# Designing a minibinder against a Parafrankia C40 peptidase

A long, positively charged arginine stands out from an alanine-rich helix at this site on a C40 family peptidase from Parafrankia. Nearby lie another helix, short strands and connecting loops. The partner designed for this surface was a 63-residue minibinder.

Target sequence: MYIQGQIGIPYLWGGDGPQLTELPDGRVKVTGGFDCSGLTRAAYAAAGVKLPRTAQQQYEAGPLVPAGSFLQPGDLLFFGTGPGDVTHVGIAVSSTQMINAPHRGAVVRIDSIWRNLVGVTRPADRGLR

Starting binder: MRYKYLLQRDPDTGKVKVYLFDAETGEVIDSKTKKKEDLLERFPDFFRIVEYFPNKLVVYDVN

The predicted pose of the binder on its target:
Amino acid sequence: MYIQGQIGIPYLWGGDGPQLTELPDGRVKVTGGFDCSGLTRAAYAAAGVKLPRTAQQQYEAGPLVPAGSFLQPGDLLFFGTGPGDVTHVGIAVSSTQMINAPHRGAVVRIDSIWRNLVGVTRPADRGLR
Amino acid sequence: MRYKYLLQRDPDTGKVKVYLFDAETGEVIDSKTKKKEDLLERFPDFFRIVEYFPNKLVVYDVN
């Protein structure tokens, strides 16, 4: 629900989500956007689960989904060159696709899950999902 | 061309300002102030978010 509604919101490096900016004439405009871990943090907050700010911290917070397990919608998917070098995070929507804020110049969108998957976590308590 | 809602809770009154905006340009088209009870059924997760992040602005699709 929440996460699909974010499709089309711009990527913003360091972004925690859209903001209101007051124009000189007193009108307001929606500005800003999400970075990768800002999007996942907001999505989990909608489910009542707090996540740390960065992709590396979110990976470290776990809990890890064991290798070979089936993905579930909502799983956090972490990318990089290894467990100490996590550079991206997305949210699984299927076994092959994720929603993510991928990079500058992009918008929140559905992508195929990238090849450089470092690991998967499933932070939501069963009662809080 | 995509319109969305942005919801902002007023910390003083607990009411929610609902902005209609163009997601491509950020331009606000209209806004209305609503009570929590008028929005709770449609946007229950907004109220969970603001429990943890009281000043968070949250975007939703119009439909």

All structures and binding outcomes here were computational predictions, and none was measured. Each candidate was made from the baseline, the best design up to that point, and compared with it.

## The binder's second helix and flanking loops

The first candidate put isoleucine in place of the binder's Tyr52, in the second helix, and it ranked better. Tyrosine had rested against the target's Gly48 and hydrogen-bonded to its backbone. Isoleucine gave up that bond but reached the target's Ala45, Val49 and Lys50 as well as Gly48. Broader nonpolar contact apparently outweighed both the lost bond and some packing lost by the binder's first strand. Ile52 entered the baseline.

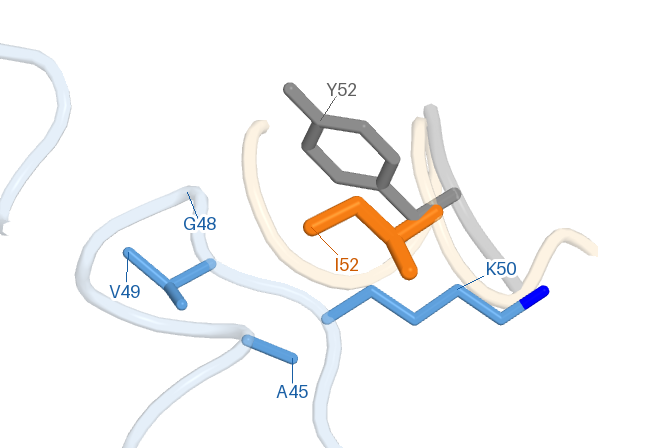
Isoleucine (orange) in place of the binder's Tyr52 (gray), with the target's Ala45, Gly48, Val49 and Lys50 (blue). These views use one predicted model apiece and draw its polar contacts as dashes; the text follows the consensus of the predictions, so the two can differ.

With tyrosine in place of Thr25 and glutamate in place of Phe53, both in binder loops, the modelled interface deteriorated sharply. Thr25 had made a backbone hydrogen bond to the target's Lys29, while Phe53 had lain against the target's Arg41, Ala45 and Lys50. No reliable binding arrangement emerged. Glutamate might seem suited to two basic neighbours, but their long hydrocarbon stems may favor a ring. Either change could have been responsible, and both were dropped.

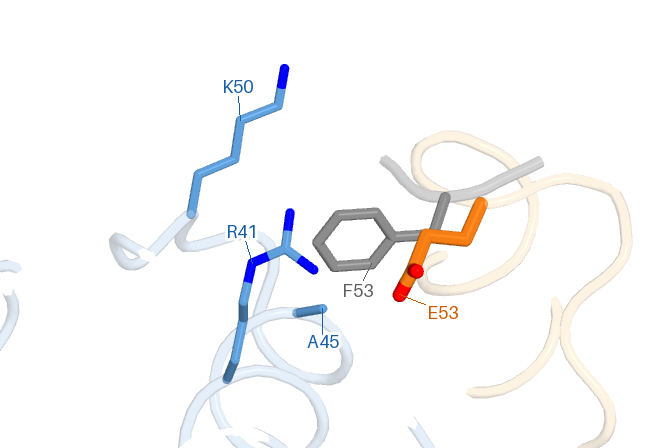
Glutamate in place of the binder's Phe53, with the target's Arg41, Ala45 and Lys50.

Leucine in place of the binder's Ile49 left the ranking about the same. Isoleucine, on the second helix, had touched the target's Tyr2, Ala45 and Ala46; leucine kept these and added Ala42. The two isomers seemed to cover this nonpolar patch similarly well, and Ile49 stayed.

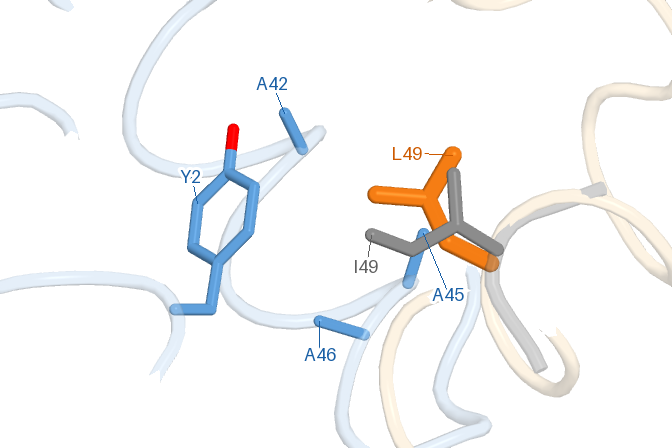
Leucine in place of the binder's Ile49, with the target's Tyr2, Ala42, Ala45 and Ala46.

Computed binding held roughly steady with histidine in place of the binder's Lys56. This loop lysine had donated a hydrogen bond to the backbone of the target's Asp16, whereas the shorter histidine only grazed Asp16, Arg41 and Ala42. The bond appeared dispensable, though small gains elsewhere may have offset its loss. Lys56 was retained.

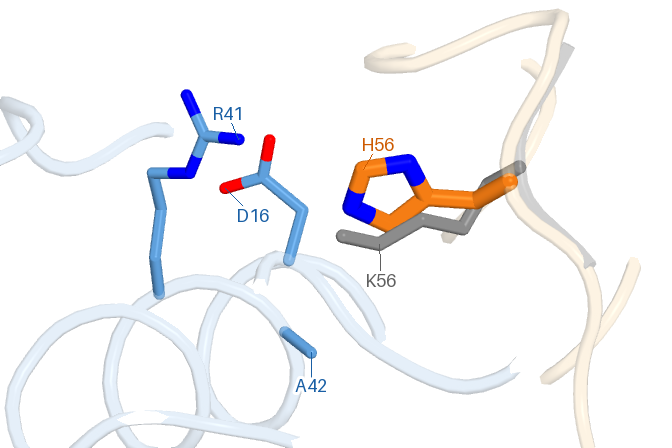
Histidine in place of the binder's Lys56, with the target's Asp16, Arg41 and Ala42.

## Loops facing the target's strands and helix

The next candidate carried phenylalanine in place of the binder's Gly26 and tyrosine in place of its Phe53, and was superior by the score. Phe26 preserved glycine's backbone hydrogen bond with the target's Val30 and added a ring against Pro10 and Val30. Tyr53 kept the contacts with the target's Arg41, Ala45 and Lys50. The binder's Val28 also gained a backbone bond with the target's Val28. New nonpolar burial at position 26 was a plausible cause, but neither change was tested alone. Both were carried forward.

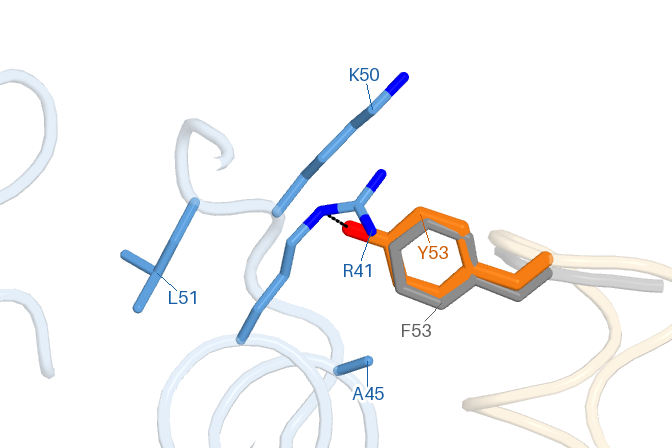
Tyrosine in place of the binder's Phe53, with the target's Arg41, Ala45, Lys50 and Leu51.

Glutamine in place of both Thr25 and Leu57 in the binder's loops sent computed binding far down. Thr25 had bonded to the target's Lys29 through the backbone, and Leu57 had nestled against the target's Gln19 and Leu20. The candidate could not be placed with confidence. A polar amide may be a poor neighbour for Leu20, although the change at 25 could also have mattered. Neither was kept.

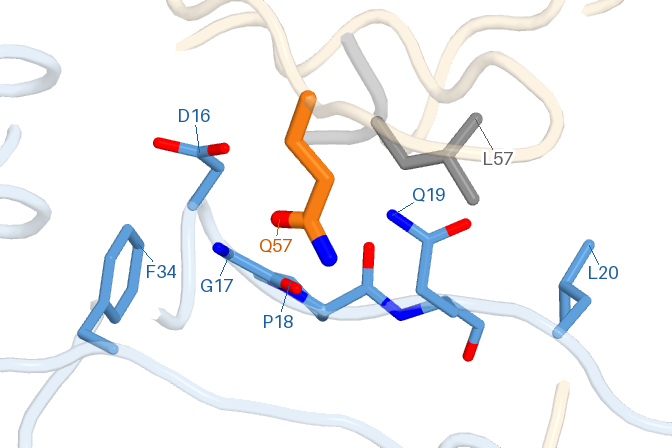
Glutamine in place of the binder's Leu57, laid onto the earlier design's pose, with the target's Asp16, Gly17, Pro18, Gln19, Leu20 and Phe34.

Lysine in place of the binder's Leu57, on its own, ranked far worse. Leucine's contacts with the target's Gln19 and Leu20 gave way to an uncertain complex, showing that one change here was enough to upset the model. Together with the glutamine result, this suggested a need for a nonpolar side chain, since charged and polar groups are costly to withdraw from water. Leu57 remained.

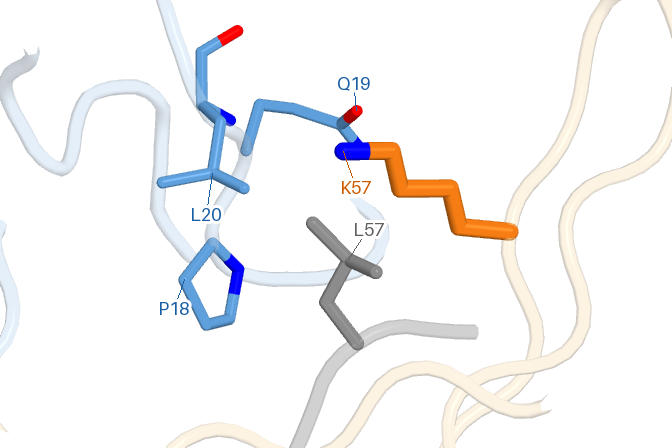
Lysine in place of the binder's Leu57, laid onto the earlier design's pose, with the target's Pro18, Gln19 and Leu20.

## The binder's sheet and adjoining contacts

Another candidate had phenylalanine in place of Leu6, on the binder's first strand, and serine in place of Asp45, on its second helix; the score hardly moved. Leu6 had touched the target's Pro18 and Leu20, and the ring extended this to Gln19 and Val30. Meanwhile the binder's Leu57 lost contact with Gln19 and its Val59 with Pro18, so the ring may merely have redistributed the packing. Serine met the target's Ala46, as aspartate had. The baseline stood.

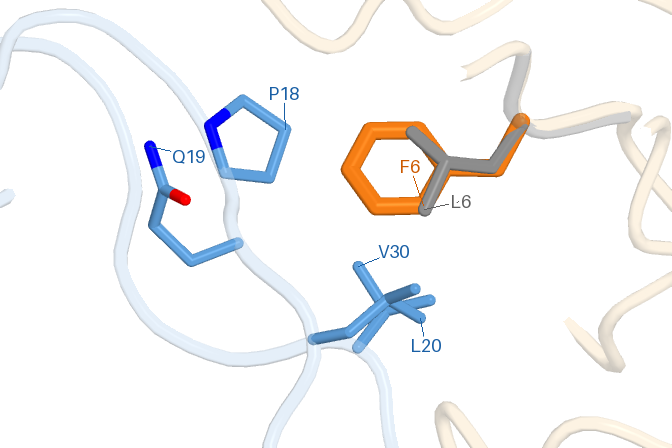
Phenylalanine in place of the binder's Leu6, with the target's Pro18, Gln19, Leu20 and Val30.

The modelled interface deteriorated with tryptophan in place of the binder's Phe26 and histidine in place of its Val59. Trp26 retained phenylalanine's contacts with the target's Pro10 and Val30. On the fourth strand, His59 kept valine's backbone bond to the target's Gln6 and its packing against Ile9 and Pro18, and added Val30. These contacts did not explain the decline. Extra bulk, or a polar ring among nonpolar neighbours, might have contributed. Both changes were discarded.

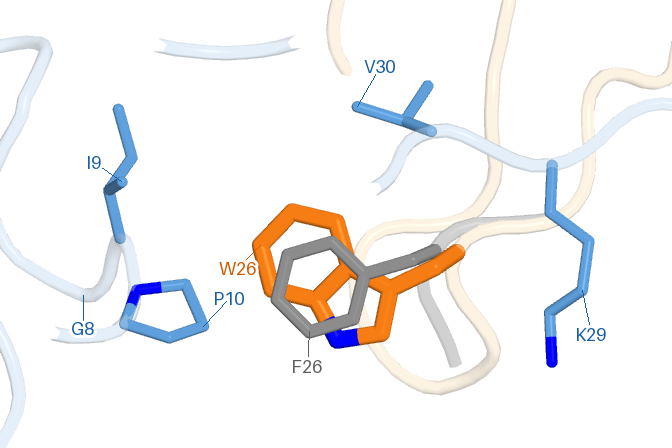
Tryptophan in place of the binder's Phe26, with the target's Gly8, Ile9, Pro10, Lys29 and Val30.

## The face of the target's alanine-rich helix

Leucine in place of the binder's Ile49, tried again on the newer baseline, ranked about level. As before, it added the target's Ala42 to the contacts with Tyr2, Ala45 and Ala46, while this time the binder's Arg48 stopped packing against Ala46. Touching an additional residue was no guarantee of a gain, and isoleucine stayed.

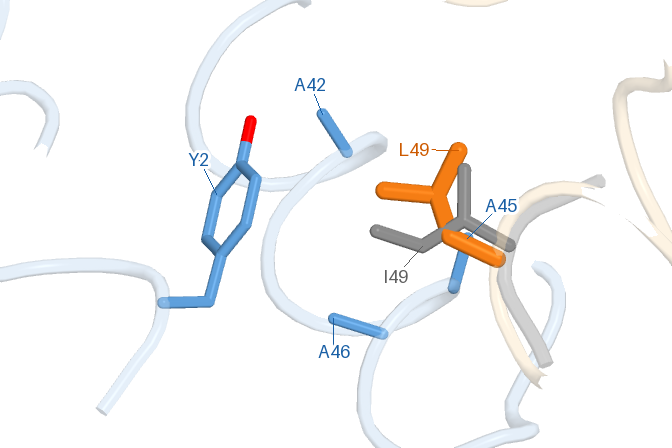
Leucine in place of the binder's Ile49, with the target's Tyr2, Ala42, Ala45 and Ala46.

A candidate with alanine in place of the binder's Tyr53 and glutamate in place of its Asp61 was far inferior by the score. Tyrosine had spanned the target's Arg41, Ala45 and Lys50, but alanine held no consistent contact. At loop position 61, either acid only brushed the target's Gln4 and Gly5. Losing the ring was the likelier cause, in keeping with the glutamate candidate at 53, although neither case isolated that position. The pair was rejected.

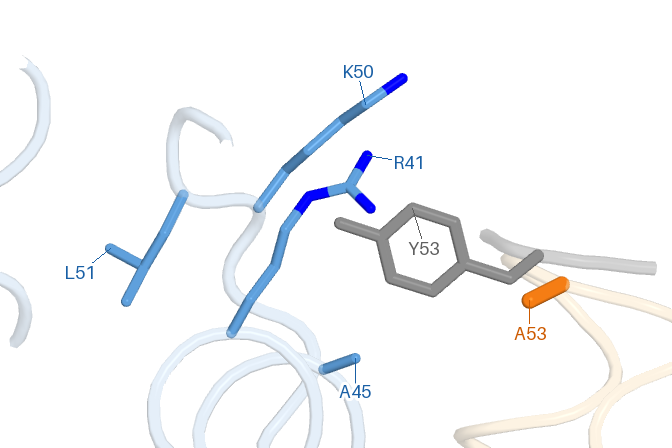
Alanine in place of the binder's Tyr53, with the target's Arg41, Ala45, Lys50 and Leu51.

## The target's strand edge and N-terminal region

Computed binding went down steeply with glutamate in place of the binder's Val28. This loop valine had shared a backbone hydrogen bond with the target's own Val28 and packed against it and Lys29. With glutamate, the model found no dependable fit. Valine favors an extended backbone and supplies a nonpolar surface, and the flexible, charged replacement probably served neither role well. Valine was kept.

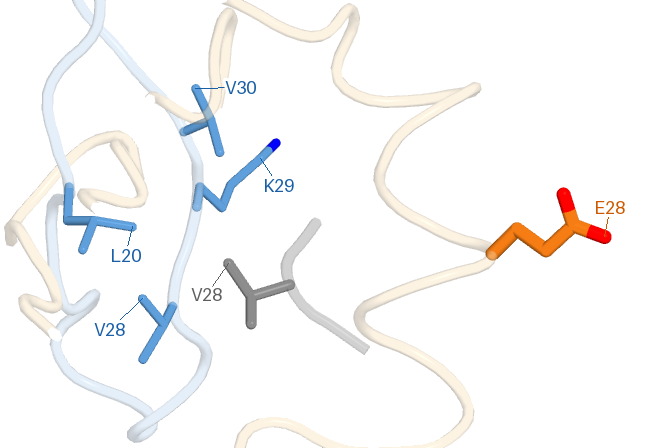
Glutamate in place of the binder's Val28, laid onto the earlier design's pose, with the target's Leu20, Val28, Lys29 and Val30.

With alanine in place of the binder's Val58, on the fourth strand, the modelled interface improved. Valine had pressed against the target's Tyr2, which alanine scarcely reached. The binder's Tyr60 now met Tyr2, and its Arg48 met the target's Gly48. A smaller side chain may have let the surfaces settle together, but the same new contacts had appeared in the Phe6 and Ser45 candidate without benefit, so they were an incomplete explanation. Ala58 joined the baseline.

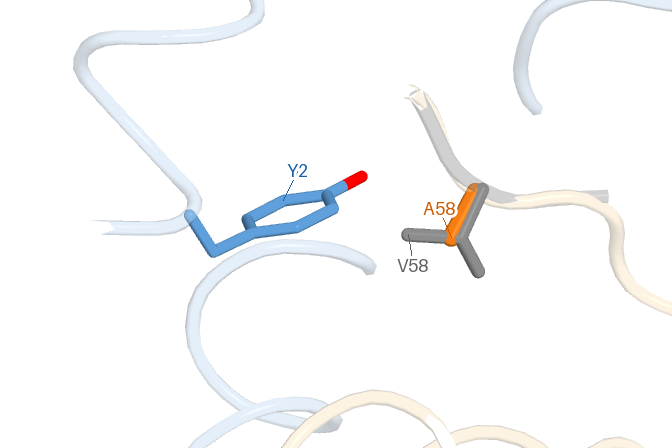
Alanine in place of the binder's Val58, with the target's Tyr2.

Glutamate in place of the binder's Lys4 ranked much worse. From the first strand, lysine had hydrogen-bonded to the backbone of the target's Gly5 and Ile7; the variant had no trustworthy docked structure. An ammonium group can donate hydrogen bonds to backbone carbonyls, whereas a carboxylate cannot and tends to repel them. That mismatch was a likely cause, and Lys4 stayed.

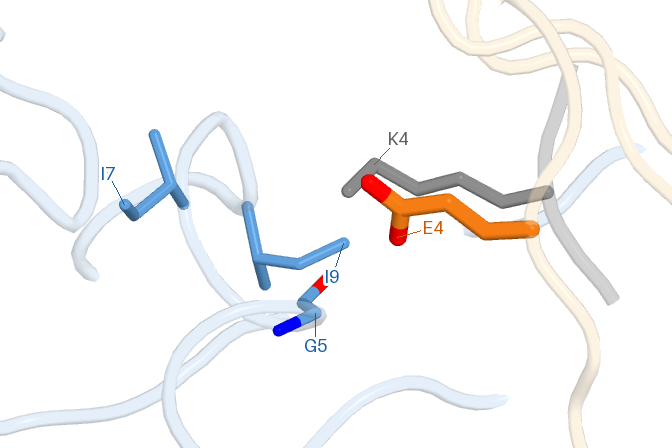
Glutamate in place of the binder's Lys4, laid onto the earlier design's pose, with the target's Gly5, Ile7 and Ile9.

## The surroundings of the target's Tyr2

On this baseline, histidine in place of the binder's Lys56 again made little difference to computed binding. It traded lysine's bond to the target's Asp16 backbone for a hydrogen bond to Tyr2 and contact with Phe34. Two different histidine arrangements had now ranked level with lysine, suggesting a tolerant position. The change was not adopted.

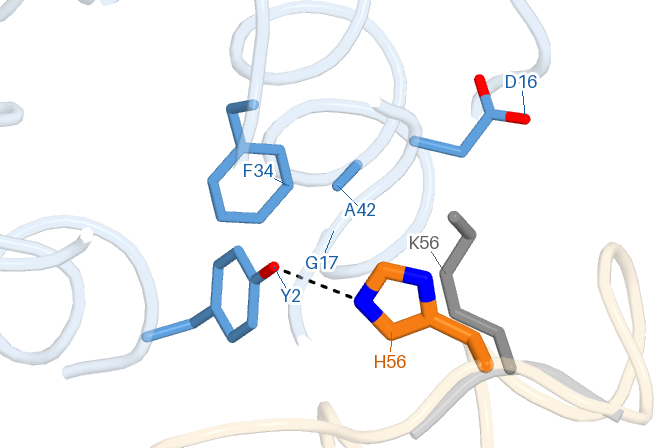
Histidine in place of the binder's Lys56, with the target's Tyr2, Asp16, Gly17, Phe34 and Ala42.

Alanine in place of the binder's Asp45 was neither superior nor inferior by the score. Both side chains touched the target's Ala46, as serine had earlier, so the negative charge seemed to contribute little. Asp45 remained.

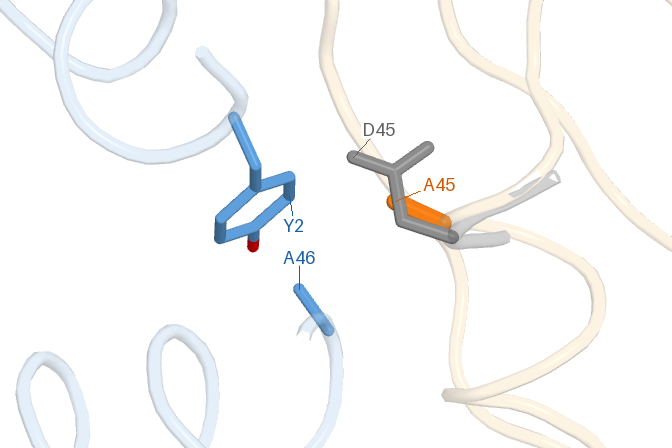
Alanine in place of the binder's Asp45, with the target's Tyr2 and Ala46.

## The interface as a whole

The best design carried phenylalanine in place of Gly26, isoleucine in place of Tyr52, tyrosine in place of Phe53 and alanine in place of Val58. It ranked far better than the starting binder, and its interface was predicted with confidence. In this model, the binder's Tyr53 also hydrogen-bonded to the target's Arg41.

Final binder: MRYKYLLQRDPDTGKVKVYLFDAETFEVIDSKTKKKEDLLERFPDFFRIVEIYPNKLAVYDVN

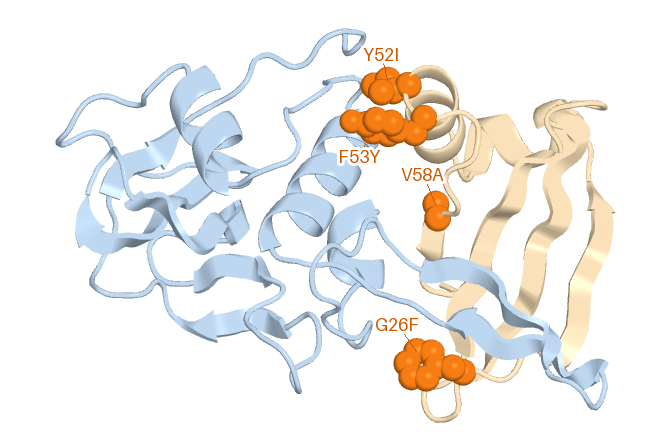
The whole final complex, with the target in pale blue, the binder in pale orange and the side chains that differ from the start as orange spheres.

Along the target's alanine-rich helix and the following loop, the predictions favored branched nonpolar side chains at binder positions 49 and 52, and an aromatic ring at 53 across Arg41, Ala45 and Lys50. At the target's strands, they favored backbone pairing through binder positions 26 and 28, with phenylalanine and valine respectively, and leucine at 57 against Leu20. Near the target's N-terminus, they favored lysine at binder position 4 to bond with the backbone, and a small residue at 58. The evidence for 26 and 53 came only from paired changes.

Binder positions 6, 45 and 56 tolerated the replacements tried. The predictions argued most clearly against glutamate at 4 or 28 and lysine at 57. With less certainty, they also argued against removing the ring at 53, replacing Thr25, placing glutamine at 57, or combining tryptophan at 26 with histidine at 59.